Student: The target is a bacterial polymerase beta nucleotidyltransferase domain-containing protein: MESLITKEKIQEIADKIAKAYKPKKIILFGSWAWGKPNKNSDADLFIIKDENKSQIEMMREVDRILCDRDIPVDILVYKPEQLEKRKTLGDPFILKIINSGKVLYEY

The starting antibody Fv is: VH: QVQLQQPGAELVKPGASVKLSCKASGYTDDIFLINWVKQRPGQGLEWIGNIDTDVFRTHYNEKFKNKATLTVDTSSSTAYMQLSSLTSDDSAVYYCANVLDPKSYWGQGTLVTVSA VL: DIVMTQAAPSVPVTPGESVSISCRSSKSLDNYFGNILLYWFLQRPGQSPQLLIYRVSDRFSGVPDRFSGSGSGTAFTLRISRVEAEDVGVYYCLQRNADSDTFGAGTKLELK

The two are predicted to dock like this:
Amino acid sequence: MESLITKEKIQEIADKIAKAYKPKKIILFGSWAWGKPNKNSDADLFIIKDENKSQIEMMREVDRILCDRDIPVDILVYKPEQLEKRKTLGDPFILKIINSGKVLYEY
Amino acid sequence: QVQLQQPGAELVKPGASVKLSCKASGYTDDIFLINWVKQRPGQGLEWIGNIDTDVFRTHYNEKFKNKATLTVDTSSSTAYMQLSSLTSDDSAVYYCANVLDPKSYWGQGTLVTVSA
Amino acid sequence: DIVMTQAAPSVPVTPGESVSISCRSSKSLDNYFGNILLYWFLQRPGQSPQLLIYRVSDRFSGVPDRFSGSGSGTAFTLRISRVEAEDVGVYYCLQRNADSDTFGAGTKLELK
């Protein structure tokens, strides 16, 4: 039986990432931040980390940190410079996350 | 210069699937988001969905969520759209496009014809 | 979903005249950081769409200054001064947000 997703559980996940990975920022987005989540909704986390790795490699590292999680989580990891480029280019997805997401952790 | 290259035409049978390609060339570091757009003959533009080529995140127009599947092969700089369970309503020109401020790159479109 | 409405399916025009093309959204496109992702495209017969205006009023590179965009909230306008024969085609507005993009149905500009 799948665990019930709650905002408290999502914050626990963010705290675990913060301790193990030490990112600059963690932002909750998607239905849990600005919509109407249901029992099948993933917790969407946007992470800002300055690291010399590809985005896919950074996403895998965070996923590995969360290998024992009991709720579904989607992870996006951006470097600060990638974030700034997307903001400048007017990426509507990134703009909504930054403007309407809920900050769960900030260094 | 960024160019998005699409095959000119695809002839397919009803009930089958087709996988349309969109190959990016030039300075592809500026291509983060590939959109797909449908246009039936004599009709307007209809957004199908997009895919983020860095992290493979997709968004779909709800109308096409069970019709279209978007993927990317980063080793070949090629985005794909698979259309399933084809009917005559799927006969159209399909464009791939990158539209970010202030950038706009459009493929030439692929004419898909679904005929018995 | 946001619906984009272009009320006029076609507009006849004489070369040298000025014309305005309207686009309305079912919800306000304003956001609290002043970024309205509203675009105008021209599709000439047999061609792919080409960008004219982005962010309501910014002309894309190479677009003549006789094209201008304006609007806010739910109402947007593309103005073409001194229409030329090369301006013939279908004009589409597009809105973009985090979840989806939506085109208007298009407005065809025809020379009389």

Where do they meet?

Tutor: Mainly along the target's helical stretch from Lys85 to Asn99, and at strand residues Leu76 and Tyr78. H: and L: mark the antibody's heavy and light chains, each numbered sequentially; unprefixed residues are the target's. All structures and binding effects here are predictions, not experimental findings.

Student: Round one puts glycine in place of H:Pro102, which grazes Leu89. Would the grip loosen?

Tutor: No, it is predicted to tighten, so this becomes the template, the design we build on. Glycine makes no lasting contact, but H:Asp30 and H:Asp101 now rest against Leu89. Added flexibility may let the loop settle.

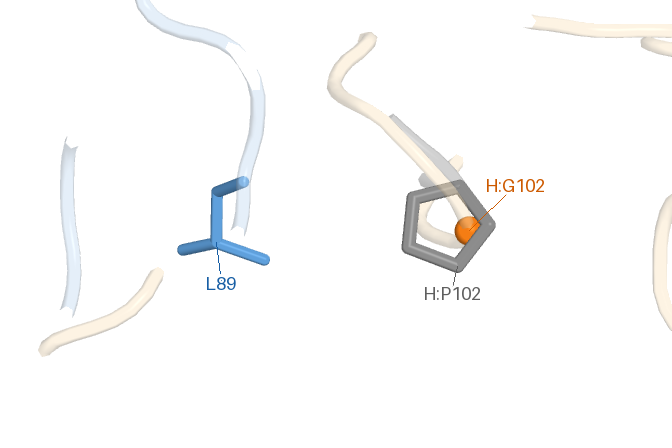
Glycine in place of H:Pro102 near Leu89, with old side chains gray, new ones orange and target residues blue. Throughout, dashed lines are the polar contacts of just the one model drawn; the discussion ignores those that don't recur across predictions.

Student: Next come glutamate in place of L:Asp30, which lacks stable contacts; leucine in place of L:Tyr32, against Asn99 and Ser100; and serine in place of L:Asn97, skimming Pro92. The effect?

Tutor: Positive, by prediction, and all three enter the template. L:Glu30 forms a salt bridge with Lys96, L:Leu32 meets Leu95 and Asn99, and L:Ser97 stays marginal. Glutamate's reach and leucine's hydrophobicity may both help.

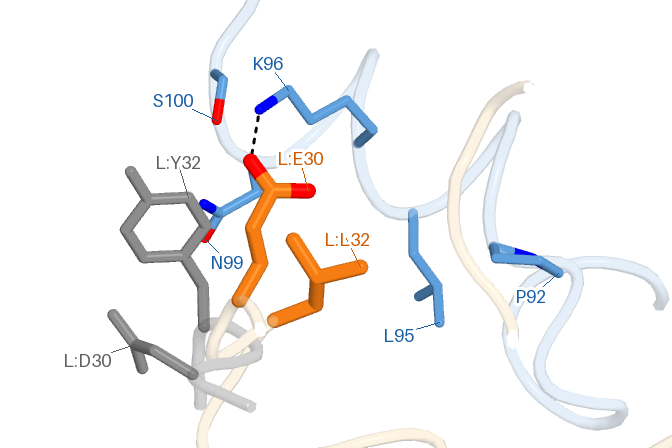
L:Glu30 and L:Leu32 with Leu95, Lys96 and Asn99.

Student: Take tryptophan in place of H:Phe32, against Arg86, Leu89 and Asp91; valine in place of H:Asp101, against Leu89 and Gly90; and tryptophan in place of L:Ala98, against Phe93 and Lys96. How well does that bind?

Tutor: Probably about as well as before, so the template stays. H:Val101 preserves a backbone hydrogen bond to Leu89. L:Trp98 reaches Phe29, Gly30 and Trp34, but H:Trp32 loses Leu89, perhaps offsetting that.

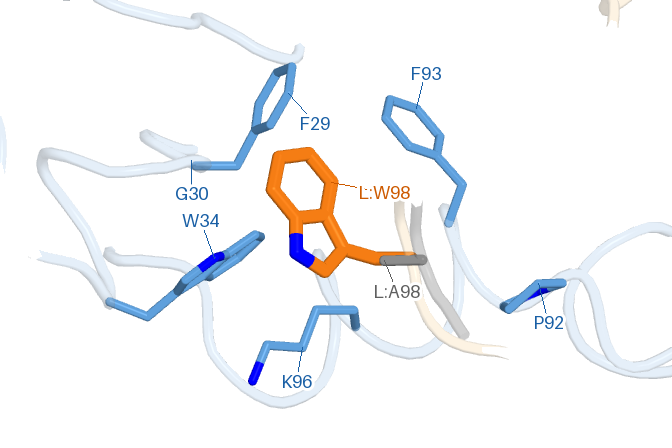
L:Trp98 with Phe29, Trp34 and Phe93.

Student: Is affinity gained or lost with leucine in place of both H:Asp30 and L:Ala98, plus alanine in place of H:Val55? The aspartate pairs with Lys85; the valine touches Gln55, Met59 and Leu76.

Tutor: Lost, in the prediction. L:Leu98 adds Trp34, but H:Leu30 cannot form the salt bridge, and H:Ala55 trades valine's partners for Phe93. Either change could contribute.

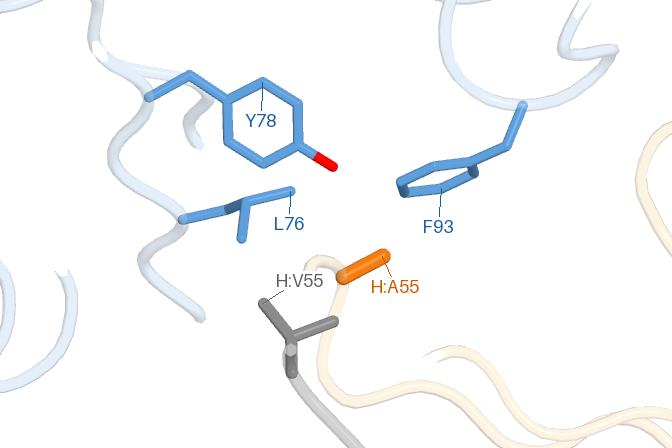
H:Ala55 with Leu76, Tyr78 and Phe93, the old binder overlaid on the new pose.

Student: Is glutamate in place of L:Asn31, which brushes Asn99, an upgrade?

Tutor: No, it is a predicted sideways move. Glutamate remains just as peripheral, probably leaving its charge little to do.

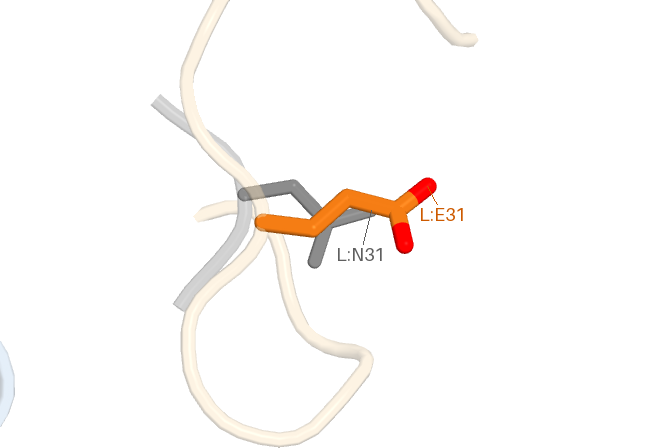
Glutamate in place of L:Asn31, with no target residue close enough to draw.

Student: Would I regret ordering threonine in place of H:Asp30, Lys85's partner, with glycine in place of both H:Leu100, against Leu89, and L:Ser97, near Pro92?

Tutor: Probably; predicted binding is far worse, and no reliable complex emerges. Removing a charge and a hydrophobic side chain together may cost too much.

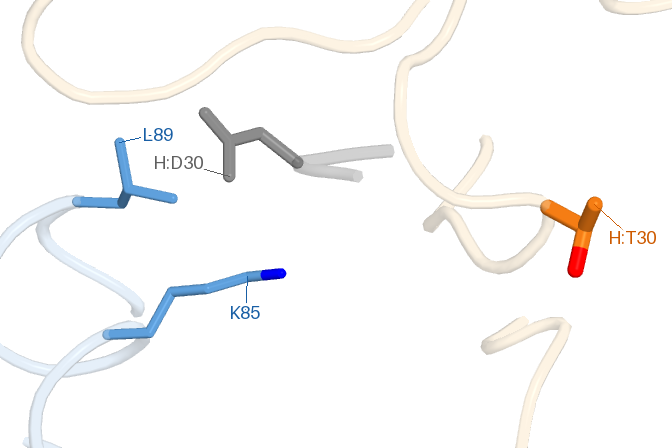
H:Thr30 overlaid on the earlier pose, beside Lys85 and Leu89.

Student: Now leucine in place of H:Phe56, against Ile56, and tyrosine in place of both L:Leu37 and L:Arg96. Those two touch Pro92, and the arginine hydrogen-bonds to Gly90's backbone. Would the grip weaken?

Tutor: Yes, the predicted grip weakens greatly, leaving the pose uncertain. Two rings might crowd Pro92, though no substitution is tested alone.

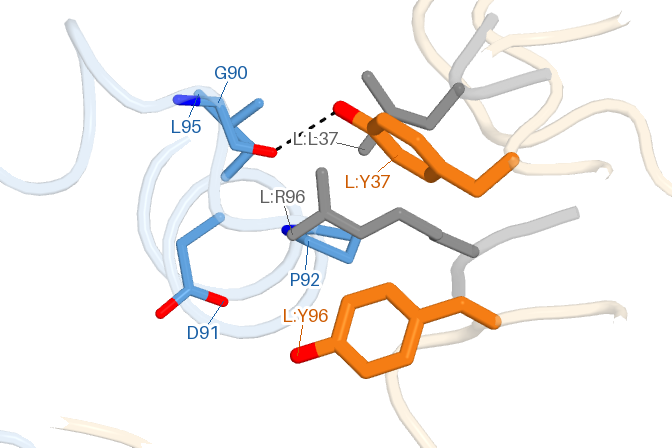
L:Tyr37 and L:Tyr96 with Gly90 and Pro92.

Student: What is the effect of phenylalanine in place of L:Arg55, without lasting contacts; isoleucine in place of L:Ser97, near Pro92; and serine in place of L:Ala98, against Phe93 and Lys96?

Tutor: Strongly negative, as modelled. With no dependable pose, contacts cannot explain why.

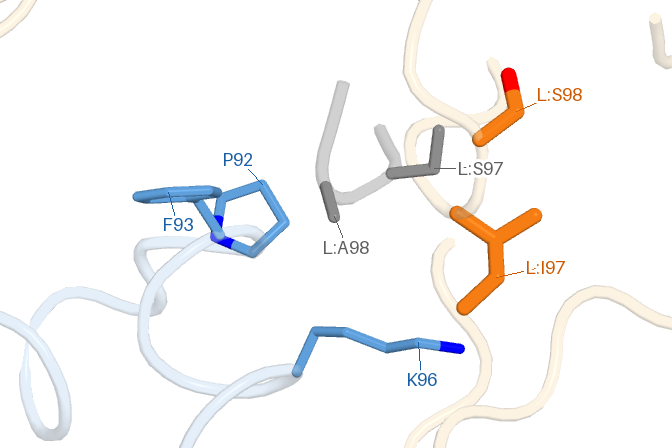
L:Ile97 and L:Ser98 overlaid on the earlier pose, beside Pro92, Phe93 and Lys96.

Student: Consider serine in place of H:Asp30, with leucine in place of both H:Phe32 and L:Arg96. The originals span Lys85 to Pro92. How well does this bind?

Tutor: Probably far less well. The pose shifts, serine loses hold, both leucines only skim the target, and H:Asp52 loses its hydrogen bond to Tyr78. Several supports seem to go together.

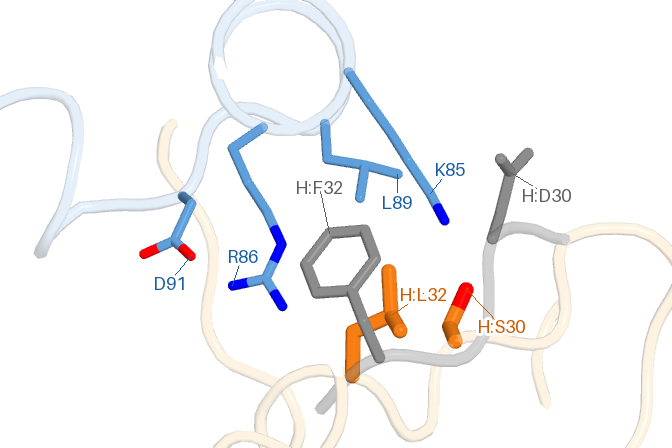
H:Ser30 and H:Leu32 with Lys85, Arg86 and Leu89.

Student: Does glutamate in place of H:Phe32 alone gain or lose affinity? The ring lies against Arg86, Leu89 and Asp91.

Tutor: It loses a great deal of predicted affinity, with no trustworthy pose. In this template, another acid near H:Asp30 and Asp91 may not repay the lost ring.

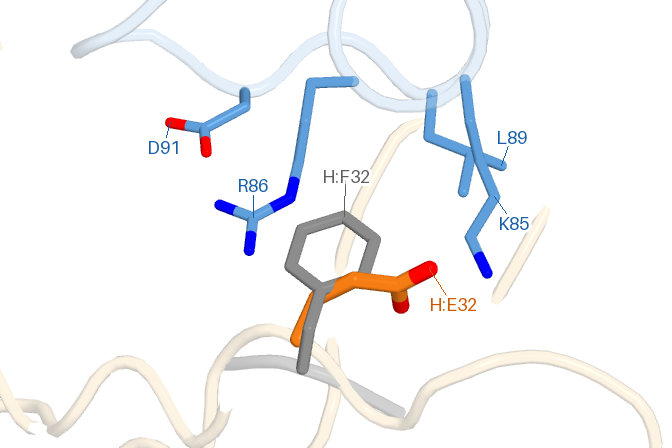
H:Glu32 overlaid on the earlier pose, beside Arg86, Leu89 and Asp91.

Student: Take tryptophan in place of H:Phe56, against Ile56; methionine in place of L:Phe33, against Leu95, Ile98 and Asn99; and glycine in place of L:Ala98, against Phe93 and Lys96. An upgrade?

Tutor: No, the prediction is level. Tryptophan loses Ile56 and methionine loses Leu95, but new backbone hydrogen bonds, L:Met33 to Asn99 and L:Gly98 to Phe93, may compensate.

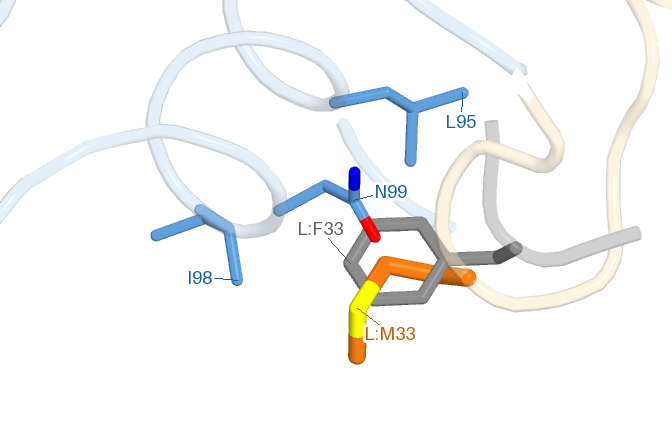
L:Met33 with Leu95, Ile98 and Asn99.

Student: Would I regret tyrosine in place of H:Asp30, Lys85's partner; phenylalanine in place of H:His59, against Phe93; and asparagine in place of L:Phe33, against Leu95, Ile98 and Asn99?

Tutor: Not really; expected binding is about unchanged, and the template stands. H:Tyr30 touches Leu89, H:Phe59 keeps Phe93, and L:Asn33 makes a backbone hydrogen bond with Asn99. H:Asp30's salt bridge appears dispensable in this combination.

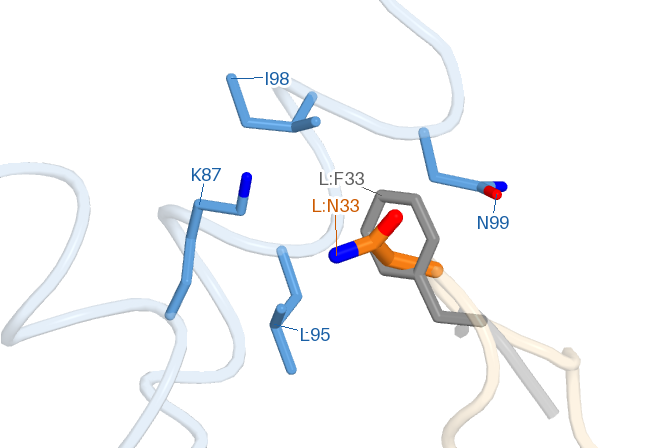
L:Asn33 with Leu95, Ile98 and Asn99.

Student: Next are tyrosine in place of H:Asp29, which has a backbone hydrogen bond with Lys85; methionine in place of L:Leu37, against Pro92; and valine in place of L:Ser97, near Pro92. Would the grip slip?

Tutor: Yes, sharply, in the prediction. Tyrosine keeps the bond, methionine moves to Leu95, and valine grazes Lys96. H:Asp30's salt bridge and contacts with Met59 and Ile56 vanish, suggesting a disturbed heavy-chain fit.

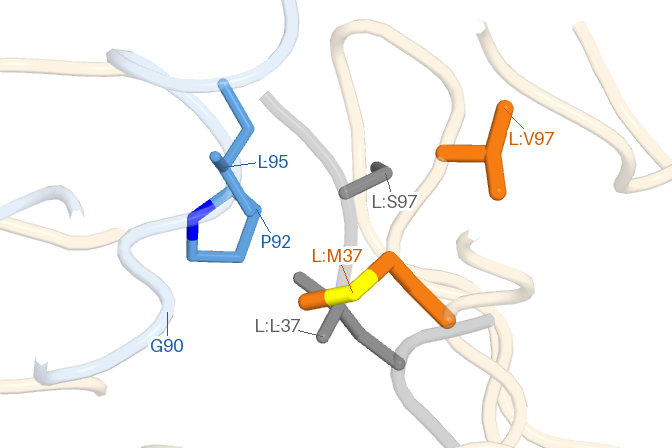
L:Met37 and L:Val97 with Pro92 and Leu95.

Student: What is the effect of leucine in place of H:Phe56, against Ile56; aspartate in place of L:Phe33, against Leu95, Ile98 and Asn99; and tyrosine in place of L:Arg55, without stable contacts?

Tutor: Strongly negative, by prediction. Leucine loses Ile56, while aspartate and tyrosine make only glancing contacts. A charge may suit the hydrophobic Leu95 and Ile98 patch poorly, though that is not isolated.

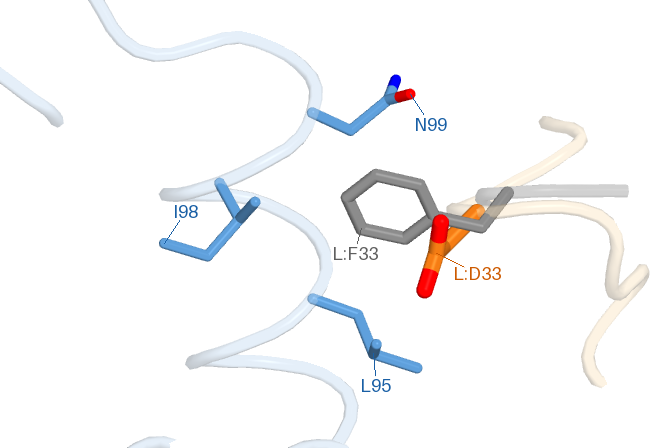
L:Asp33 with Leu95, Ile98 and Asn99.

Student: Now glutamate in place of both H:Asp30, Lys85's partner, and H:Phe32, against Arg86, Leu89 and Asp91, plus glycine in place of L:Leu37, against Pro92. How well does it bind?

Tutor: Probably better than before, and this becomes the template. H:Glu30 hydrogen-bonds to Gln82, while H:Glu32 takes over the Lys85 salt bridge, makes a backbone hydrogen bond with Arg86 and touches Leu89. L:Gly37 has no lasting contact. Since H:Glu32 alone fares poorly, its companions seem to matter, perhaps by freeing Lys85 or making room.

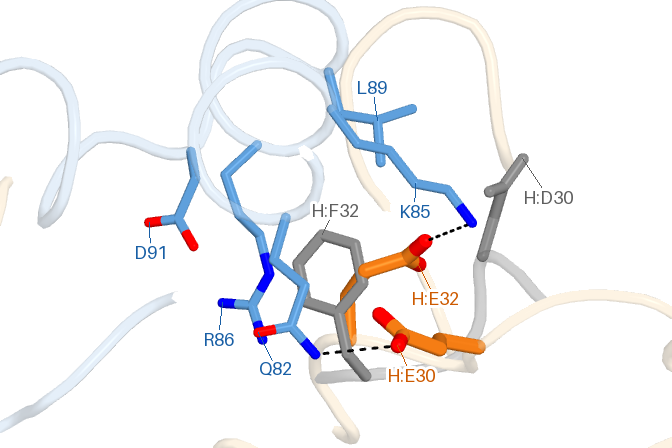
H:Glu30 and H:Glu32 with Gln82, Lys85, Arg86 and Leu89.

Student: Does phenylalanine in place of L:Ala98, against Phe93 and Lys96, gain or lose affinity?

Tutor: Predicted affinity falls steeply, and no convincing pose remains. Size alone is a doubtful explanation, since tryptophan fits in an earlier combination.

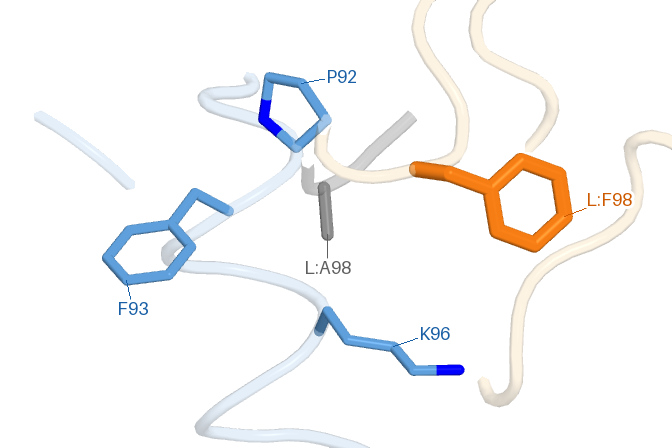
L:Phe98 overlaid on the earlier pose, beside Phe93 and Lys96.

Student: Is tyrosine in place of H:Asp101, against Leu89 and Gly90, an upgrade?

Tutor: No, it is computed as a sideways move and is not kept. Like valine, it preserves those contacts and the backbone hydrogen bond to Leu89, so the side chain probably matters little.

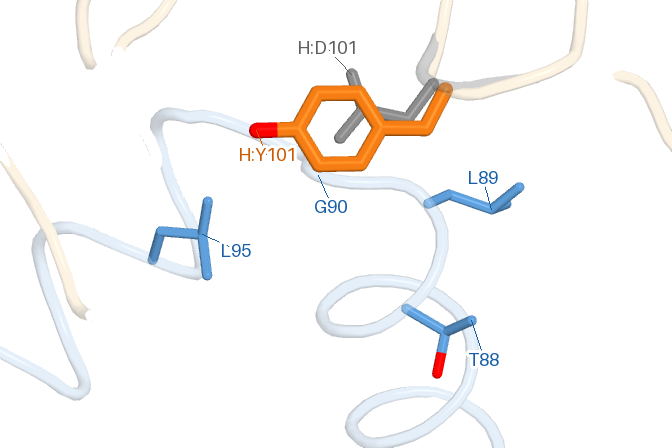
H:Tyr101 with Leu89 and Gly90.

Student: Which design is best overall?

Tutor: The template carrying H:Glu30, H:Glu32, H:Gly102, L:Glu30, L:Leu32, L:Gly37 and L:Ser97. It has a confidently modelled interface and is predicted to bind far better than the start: VH: QVQLQQPGAELVKPGASVKLSCKASGYTDEIELINWVKQRPGQGLEWIGNIDTDVFRTHYNEKFKNKATLTVDTSSSTAYMQLSSLTSDDSAVYYCANVLDGKSYWGQGTLVTVSA VL: DIVMTQAAPSVPVTPGESVSISCRSSKSLENLFGNIGLYWFLQRPGQSPQLLIYRVSDRFSGVPDRFSGSGSGTAFTLRISRVEAEDVGVYYCLQRSADSDTFGAGTKLELK

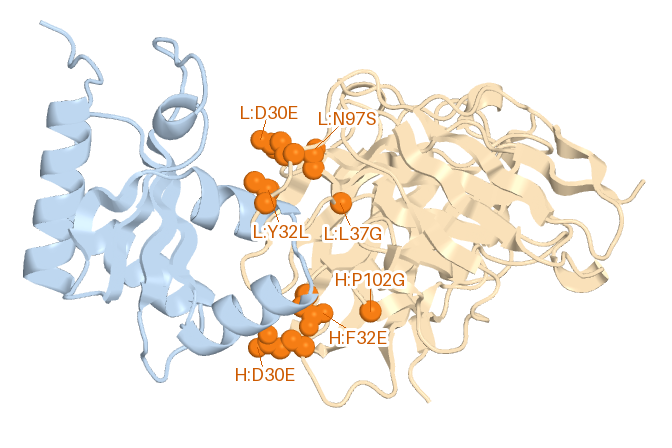
The final complex, target pale blue and binder pale orange, with changed side chains as orange spheres.

Student: So what does this target want?

Tutor: The predictions favor acids facing its basic residues: H:Asp29 and H:Glu32 at Lys85, H:Asp52 and H:Asp54 at Arg86, and L:Glu30 at Lys96. They favor hydrophobic side chains at H:55 against Met59 and Leu76, H:100 against Leu89, and L:32 against Leu95, with a ring at H:59 against Phe93. Glycine suits H:102, while H:101 seems to need mainly its backbone.

They disfavor phenylalanine at L:98, and H:Glu32 without its companion substitutions. Leucine at H:56, aspartate at L:33 and replacements of L:Arg96 also deserve caution, though these appear only in combinations.